# Designing a nanobody against a DUF4258 domain-containing protein

The target is a bacterial DUF4258 domain-containing protein.

Target sequence: MRHKWLPATLAGIRELAAQRKVRFTPKALQALAALDLGLDQEDACGVLLDLAPGDLVKRRVSRKTGEWMYVFEPTVAGTVIYVKMVLRDDCVVISFHDEGGEGDESD

Starting nanobody, numbered sequentially along the chain: QVQLQESGGGLVQPGGSLRLSCAASGSVSSIRSMGWYRQPPGKQREWVATILLSGFKLYADSVKGRFAISRDNAKNTVYLQMNDLKPEDTAVYYCNARLDYGESWGQGTQVTVSS

Modelled complex:
Amino acid sequence: MRHKWLPATLAGIRELAAQRKVRFTPKALQALAALDLGLDQEDACGVLLDLAPGDLVKRRVSRKTGEWMYVFEPTVAGTVIYVKMVLRDDCVVISFHDEGGEGDESD
Amino acid sequence: QVQLQESGGGLVQPGGSLRLSCAASGSVSSIRSMGWYRQPPGKQREWVATILLSGFKLYADSVKGRFAISRDNAKNTVYLQMNDLKPEDTAVYYCNARLDYGESWGQGTQVTVSS
Repeated sequence: MRHKWLPATLAGIRELAAQRKVRFTPKALQALAALDLGLDQEDACGVLLDLAPGDLVKRRVSRKTGEWMYVFEPTVAGTVIYVKMVLRDDCVVISFHDEGGEGDESD
Repeated sequence: QVQLQESGGGLVQPGGSLRLSCAASGSVSSIRSMGWYRQPPGKQREWVATILLSGFKLYADSVKGRFAISRDNAKNTVYLQMNDLKPEDTAVYYCNARLDYGESWGQGTQVTVSS
């Protein structure tokens, strides 16, 4: 275990995903479709359910909202996927793209 | 540590079927997903199928409709049912487990599809 905060954060992500309290920004929906993996939003919830602690890249504070943004890079369908989210009453997926995508630094 | 043992490979005619098995042992509670990769002769290893801890299943386009991945949680074993096999399916098939940290690979099992 590399970060003491991570187990609780992962449990929170998994709980929200299990309850289907996950929403995607319009940009994240477009990126999900562009992956060409045949994944819909339900499938992406499955990816969130199975995030591992070793998938963590970083967390950082949004300059605009002051809330934590979490970045993971799980391997899905043989492809490393960049996933960025914030946790509110739901899990808001801001980014869901492969290496060719942009957006993790635009915040 | 997680150890993976594949079985079920062999020689089969085009149109035939095989079922691969991958038994996991060791620290199996750390497994997040399991899947199959294959390495055709002279080519790079390529992804075939994955089953997530949630039970969701993913397949490469080249095998959709012909291959089916499944899991028996009581046995910590994942299966790959391969139907309507074609010569291009000839490869060494590797079991893979994605863990909380890192991953584990099996030794591989040869599948040969030939007349």

Every structure and binding outcome here is predicted by computation, and none is measured.

1. The first mutation is Leu99→Ser, in the binder's CDR3. In the starting design, our initial baseline, Leu99 only grazes target Ala52. With serine here, predicted binding deteriorates sharply, and the mutant cannot be placed on the target with confidence. So slight a contact does not explain the loss. Leucine may instead help hold CDR3 in shape, a job that a small polar residue would do poorly.

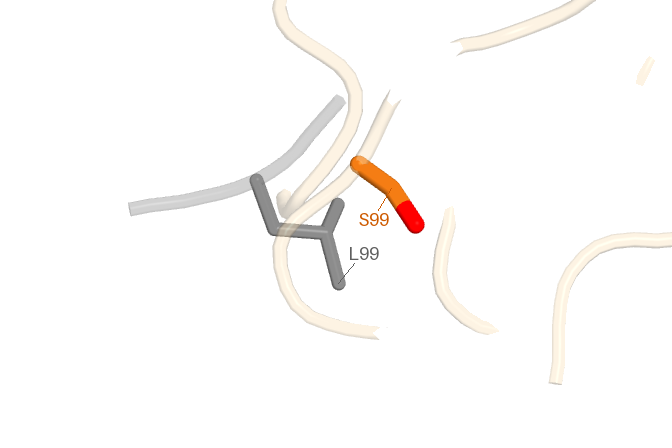
Binder Leu99→Ser, with no target residue near enough to draw; close-ups show the old side chain in gray, the new one in orange and target residues in blue. Each close-up shows one of several predicted models, with close polar atoms joined by dashes; the text goes by what most predictions agree on, which may be fewer bonds.

2. Consider Arg32→Tyr, in CDR1. Binder Arg32 hydrogen-bonds to the backbone of target Leu49, rests against target Ala52 and lies near the like charge of target Arg14. In the tyrosine mutant, the predicted bond with the target is far weaker than in the baseline. No reliable binding mode emerges. Removing a possible repulsion is apparently not enough to make up for losing arginine's long, flexible, hydrogen-bonding side chain.

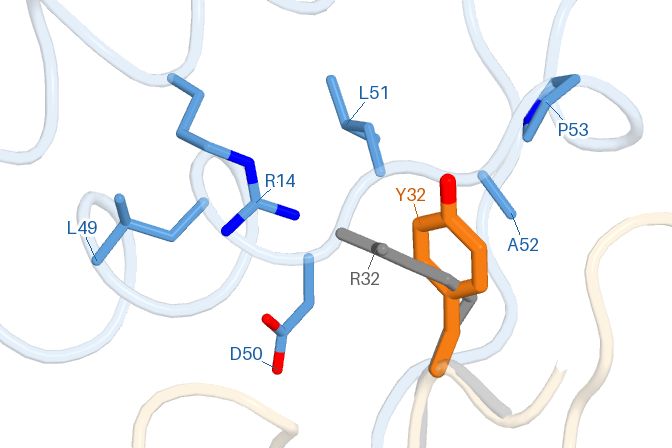
Binder Arg32→Tyr, with target Arg14 and the stretch from Leu49 to Pro53.

3. Arg98→Asn changes a CDR3 residue that forms a salt bridge with target Asp55 and a hydrogen bond to the backbone of target Asp50. For the binder carrying it, the predicted association is on par with the baseline. Asn98 merely brushes target Thr75, but the interface rearranges. Binder Arg32 moves away from target Arg14 and Ala52 and takes over the salt bridge to Asp55. Binder Tyr37 gains a hydrogen bond to the backbone of target Gly78, which binder Trp47 no longer contacts, and binder Leu58 meets target Leu39. These gains plausibly offset the losses. The baseline keeps Arg98.

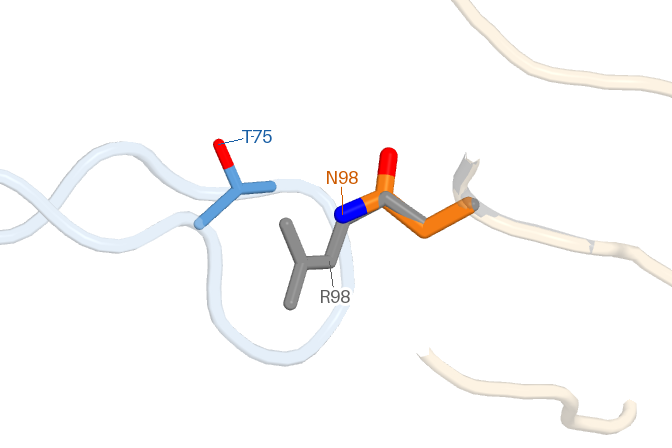
Binder Arg98→Asn near target Thr75, with the old binder laid onto the new pose.

4. Next is Tyr101→Gln, also in CDR3. The binder's tyrosine lies against target Arg2, Pro53 and Gly54. This mutant is predicted to bind much more loosely than the baseline, and its position on the target is uncertain. Proline, glycine and the stem of an arginine are good partners for a broad aromatic face, which glutamine cannot supply.

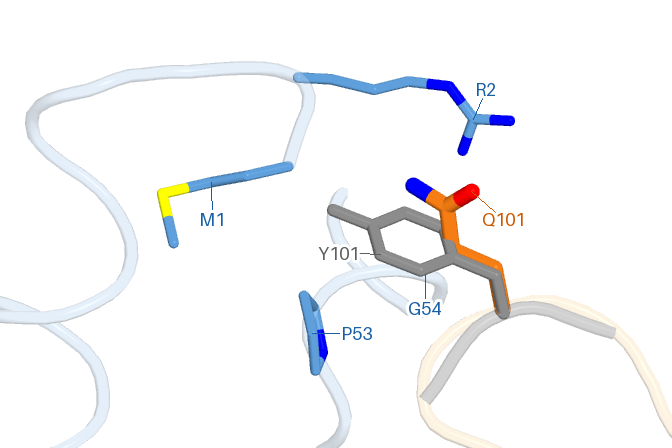
Binder Tyr101→Gln, laid onto the baseline's pose, with target Met1, Arg2, Pro53 and Gly54.

5. Arg32→Ser returns to the CDR1 arginine that reaches target Leu49 and Ala52, close to target Arg14. Introduced into this binder, it is a large setback for predicted binding, and no dependable complex is found. Serine can hydrogen-bond, but it is uncharged and probably too short to span the gap that arginine crosses.

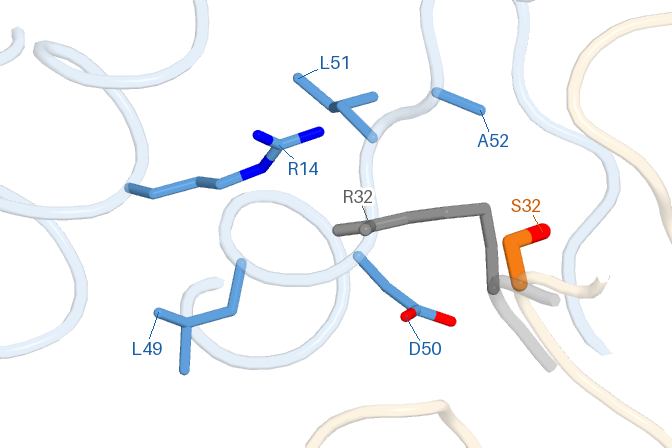
Binder Arg32→Ser, with target Arg14, Leu49, Asp50, Leu51 and Ala52.

6. Tyr101→His puts a different ring where the binder's tyrosine covers target Arg2, Pro53 and Gly54. Computed binding falls far below the baseline, and the mutant has no well-defined placement. Histidine is aromatic, but it is smaller than tyrosine and its ring is more polar. The likely lesson is that the size and nonpolar area of the ring matter.

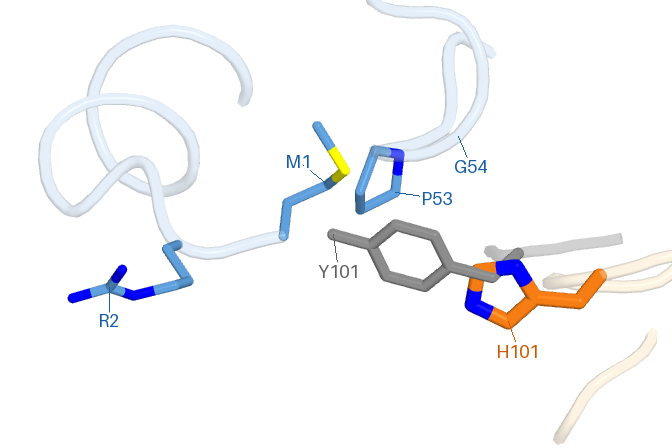
Binder Tyr101→His, with target Met1, Arg2, Pro53 and Gly54.

7. Leu53→Met is in CDR2, where binder Leu53 hydrogen-bonds to target Asp50 through its backbone. In the methionine mutant, the predicted bond with the target is stronger than in the baseline. Met53 keeps the hydrogen bond and also settles against Asp50. Binder Phe56 gains contact with target Leu39, while binder Ser54 loses its backbone hydrogen bond to Asp50. An unbranched, nonpolar side chain may let the loop fit more closely against this target helix. The mutant becomes the baseline.

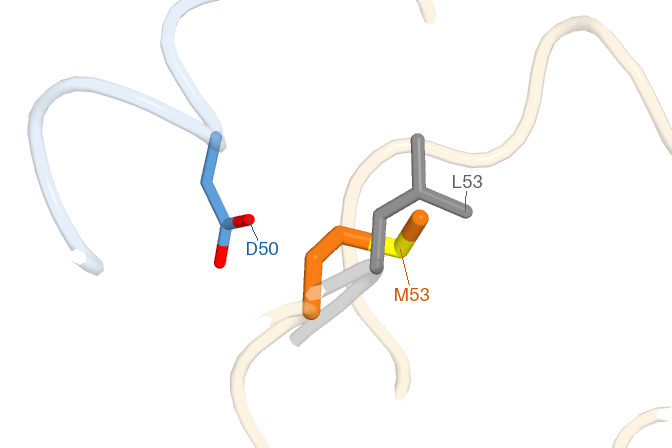
Binder Leu53→Met, with target Asp50.

8. Phe56→Leu alters the CDR2 residue that now touches target Leu39 and Asp43. For the binder carrying leucine, the predicted association is favored over the baseline. Leu56 keeps the contact with Asp43 and gives up the one with Leu39. Elsewhere, binder Tyr37 meets target Gly78 and binder Leu52 meets target Val47. Since the new contacts lie at other positions, the smaller side chain may help by letting the rest of the binder seat better. Leu56 joins Met53 in the baseline.

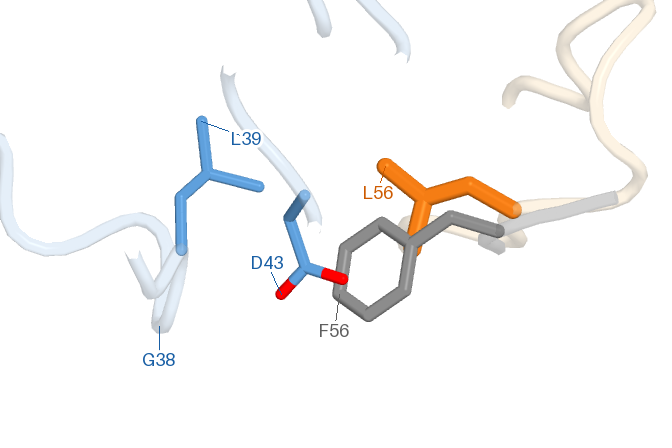
Binder Phe56→Leu, with target Gly38, Leu39 and Asp43.

9. Now take Leu52→Phe, again in CDR2, where the binder's leucine rests on target Val47. This mutant is expected to bind more tightly than the baseline. Phe52 lies against target Asp50 and Val76, spanning a helix and a neighboring loop. Binder Ser54 gains a hydrogen bond to the backbone of target Gly46, contact with target Leu49 and a restored backbone hydrogen bond to Asp50. Binder Met53 loses its packing against Asp50. The larger ring probably fills the space better and positions Ser54 along the helix. Phe52 is carried forward with Met53 and Leu56.

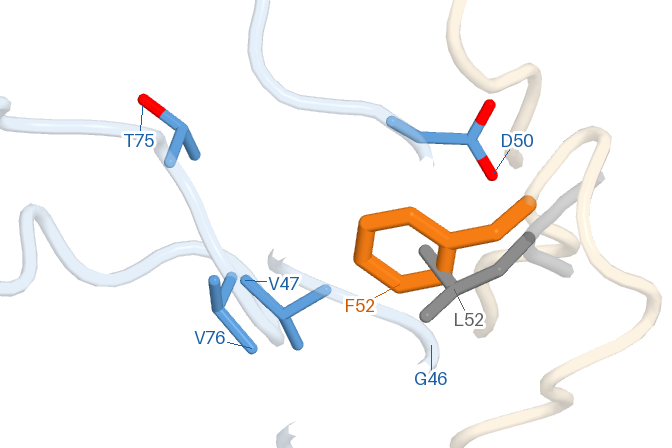
Binder Leu52→Phe, with target Gly46, Val47, Asp50, Thr75 and Val76.

10. Arg32→Ser is tried again, on the revised baseline. Here binder Arg32 lies against target Asp50 and Ala52, still near target Arg14. The mutation is once more a major setback for predicted binding, leaving no trustworthy binding mode. The CDR2 mutations evidently do not make the arginine dispensable, perhaps because serine can neither reach these target residues nor complement the charge of Asp50.

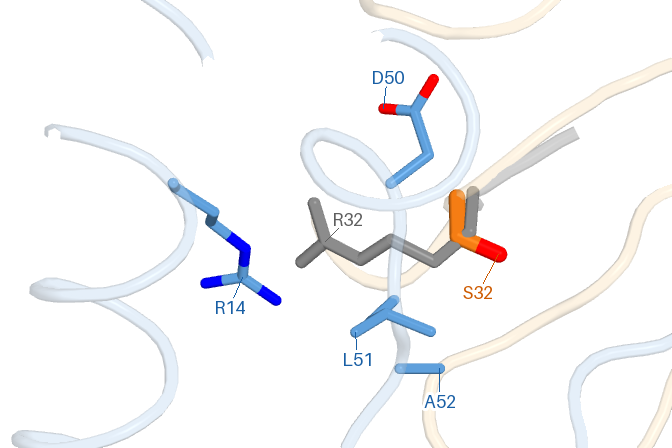
Binder Arg32→Ser on the revised baseline, with target Arg14, Asp50, Leu51 and Ala52.

11. Leu58→Ala shortens a CDR2 side chain that contacts target Leu39 and Ala77, both in loops. Predicted binding deteriorates greatly against the baseline. Ala58 only skims Ala77 and no longer reaches Leu39, and binder Ser54 loses its hydrogen bond to the backbone of target Gly46. Leucine appears to fill a nonpolar gap between the target loops, and emptying that gap may also unsettle the rest of CDR2.

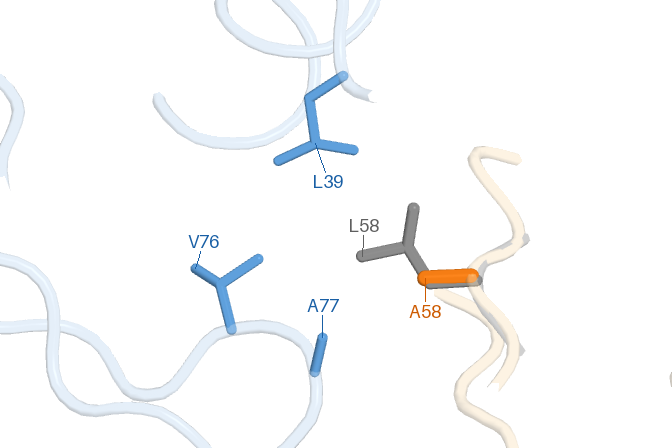
Binder Leu58→Ala, with target Leu39, Val76 and Ala77.

12. Arg32→Gly removes the CDR1 side chain that lies against target Asp50 and Ala52. In this mutant, the computed bond with the target is much weaker than in the baseline. Gly32 makes only marginal contact with Asp50. Binder Ser54 loses hydrogen bonds to target Gly46 and Asp50, and binder Arg98 loses its bond to the Asp50 backbone, although binder Met53 regains packing against Asp50. Losses in both CDR2 and CDR3 suggest that Arg32 helps organize the network around Asp50.

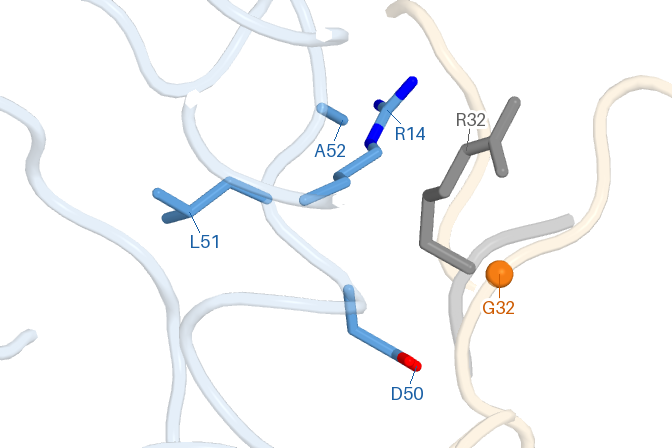
Binder Arg32→Gly, with target Arg14, Asp50, Leu51 and Ala52.

13. Asp100→Pro is in CDR3. Binder Asp100 touches target Pro53 and forms a backbone-to-backbone hydrogen bond with target Gly54. For the binder carrying proline, the predicted association is strongly disfavored relative to the baseline, and no convincing complex forms. Proline has no backbone NH to donate and restricts the shape of the loop, so it may disrupt this pairing. The mutant cannot tell us whether the aspartate side chain itself matters.

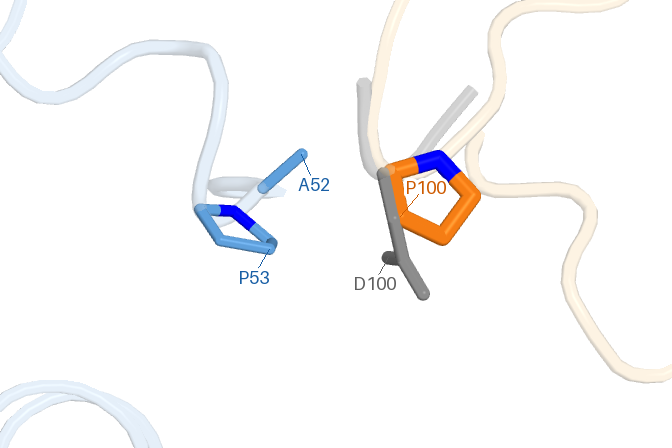
Binder Asp100→Pro, with target Ala52 and Pro53.

14. Leu99→Met revisits the CDR3 residue that just grazes target Ala52. In predicted binding, this mutant is probably indistinguishable from the baseline. Met99 touches Ala52 just as lightly, and binder Arg32 recovers a hydrogen bond to the backbone of target Leu49. Methionine resembles leucine in size and nonpolar character, which fits the idea that this position supports the loop. Leu99 stays.

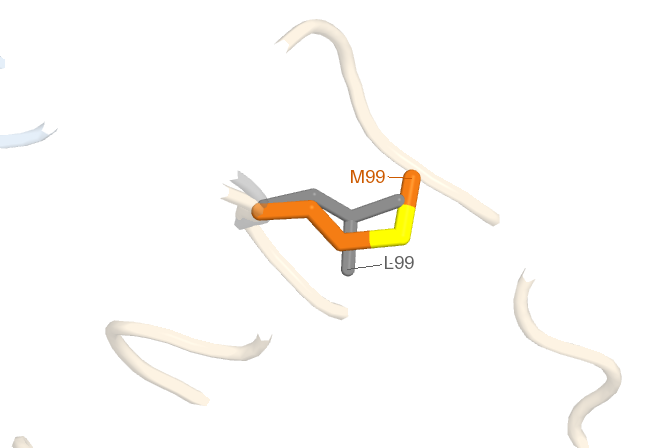
Binder Leu99→Met, with no target residue near enough to draw.

15. Tyr101→Arg replaces the CDR3 ring that covers target Arg2, Pro53 and Gly54. Introduced into the baseline, it is a severe setback for predicted binding, and the binder's placement becomes unreliable. Arginine is large but lacks an aromatic ring, the likely common problem with glutamine. It may also be repelled by target Arg2.

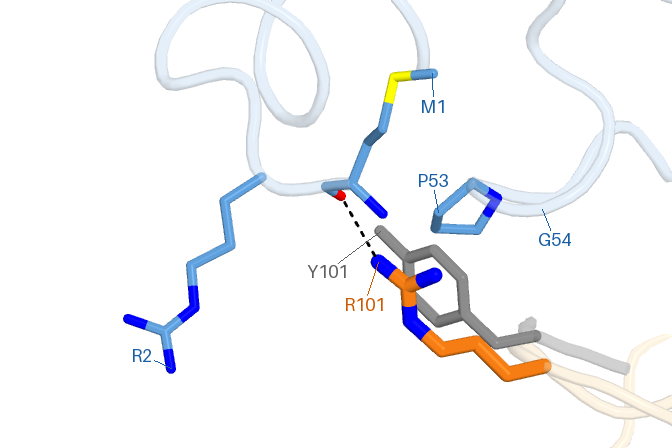
Binder Tyr101→Arg, with target Met1, Arg2, Pro53 and Gly54.

16. Consider Ser54→His, in CDR2. The binder's serine touches target Gly46 and Leu49, hydrogen-bonds to the Gly46 backbone, and bonds to target Asp50 through both backbone and side chain. With histidine, predicted binding holds steady against the baseline. His54 gives up the Gly46 contacts but keeps the hydrogen bonds to Asp50 and lies against both Leu49 and Asp50. The added packing may balance what is lost. The baseline retains Ser54.

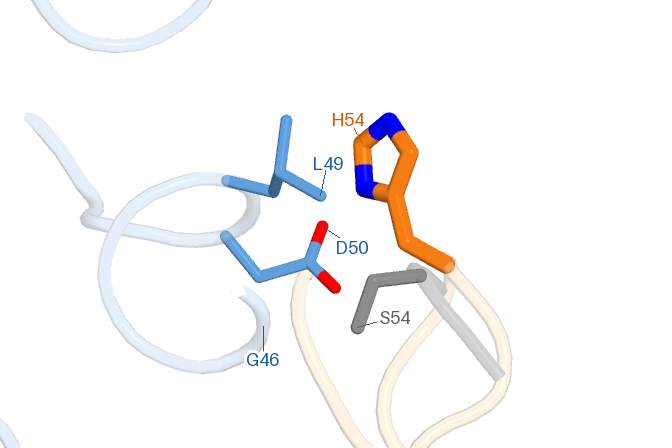
Binder Ser54→His, with target Gly46, Leu49 and Asp50.

17. Tyr101→Trp enlarges the binder's ring over target Arg2, Pro53 and Gly54. In the tryptophan mutant, the modelled bond with the target is about as strong as in the baseline. Trp101 covers the same residues. Set beside glutamine, histidine and arginine, it suggests that this patch needs a large aromatic surface and can do without tyrosine's hydroxyl. Tyr101 is kept.

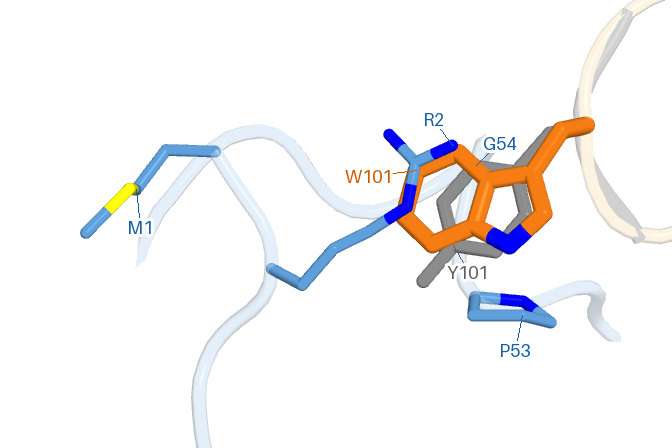
Binder Tyr101→Trp, with target Met1, Arg2, Pro53 and Gly54.

18. Leu99→Phe puts a ring at the CDR3 position that lightly brushes target Ala52. For the binder carrying it, the predicted association is heavily disfavored relative to the baseline, with no secure placement on the target. Again, direct contacts offer no explanation. If residue 99 supports the loop, then serine may be too small and polar for the job, and phenylalanine too bulky and rigid.

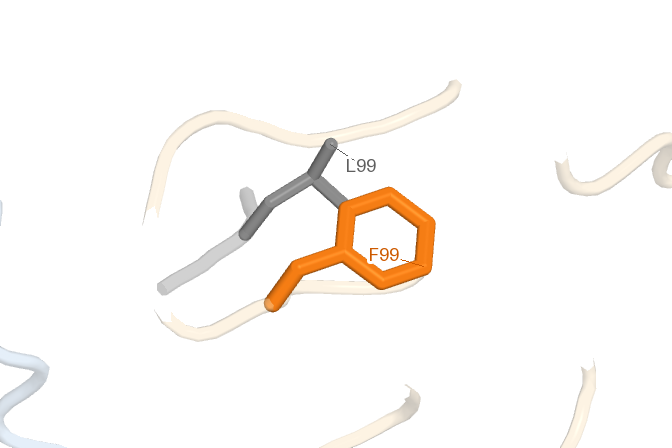
Binder Leu99→Phe, with no target residue near enough to draw.

19. Met53→Lys changes the CDR2 residue whose backbone hydrogen-bonds to target Asp50. This mutant is predicted to bind more loosely than the baseline. Lys53 keeps that hydrogen bond but forms no salt bridge with Asp50, while binder Arg32 gains a bond to the backbone of target Leu49. The contacts do not account for the decline. One possibility is that lysine brings a charge near the interface without finding a partner for it. Met53 stays.

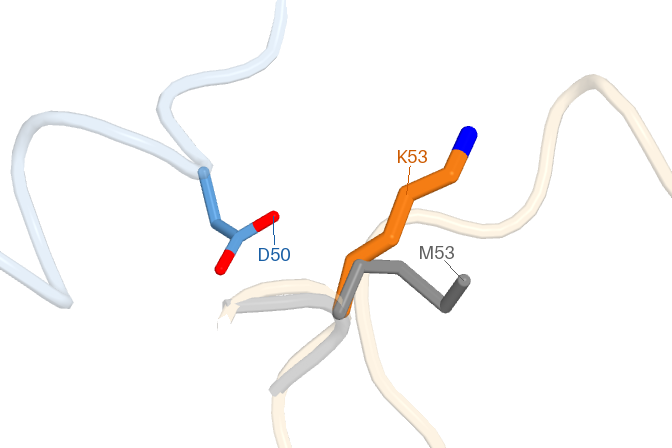
Binder Met53→Lys, with target Asp50.

The best design overall is the baseline reached with mutant 9, carrying Leu52→Phe, Leu53→Met and Phe56→Leu, all in CDR2. Its predicted binding is far better than that of the starting design, and its interface is modelled with confidence.

Final sequence: QVQLQESGGGLVQPGGSLRLSCAASGSVSSIRSMGWYRQPPGKQREWVATIFMSGLKLYADSVKGRFAISRDNAKNTVYLQMNDLKPEDTAVYYCNARLDYGESWGQGTQVTVSS

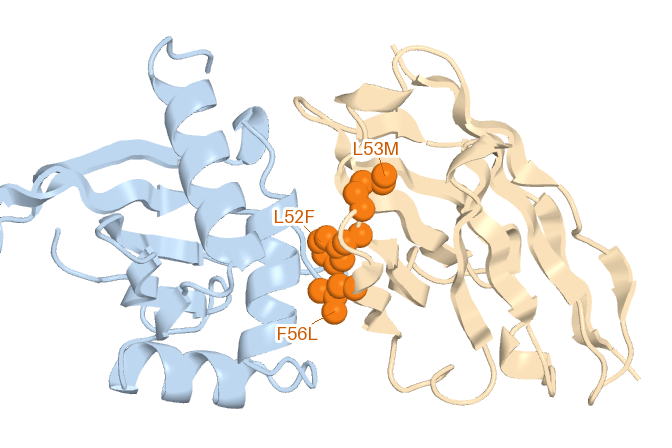
The whole final complex, with the target in pale blue, the binder in pale orange and the side chains that differ from the start as orange spheres.

What does this target want from a binder? The predictions favor an interface centered on target Asp50, which all the CDRs contact. In CDR2, they favor phenylalanine at 52, reaching target Asp50 and Val76, and methionine at 53 over leucine or lysine. Position 54 accepts serine or histidine, both of which hydrogen-bond to Asp50. Leucine is preferred to phenylalanine at 56, beside target Asp43, and to alanine at 58, between target Leu39 and Ala77. Framework Trp47 also rests on target Ala77 and Gly78, though its importance is untested.

In CDR1, the predictions favor keeping Arg32 despite the nearby target Arg14. In CDR3, they favor leucine or methionine at 99, a residue at 100 whose backbone can pair with target Gly54, and tyrosine or tryptophan at 101 over target Arg2, Pro53 and Gly54. Binder Arg98 pairs with target Asp55, although asparagine is tolerated in an earlier baseline, where Arg32 takes over that salt bridge.

The substitutions to avoid, by these predictions, are tyrosine, serine or glycine at binder position 32, lysine at 53, alanine at 58, serine or phenylalanine at 99, proline at 100, and glutamine, histidine or arginine at 101.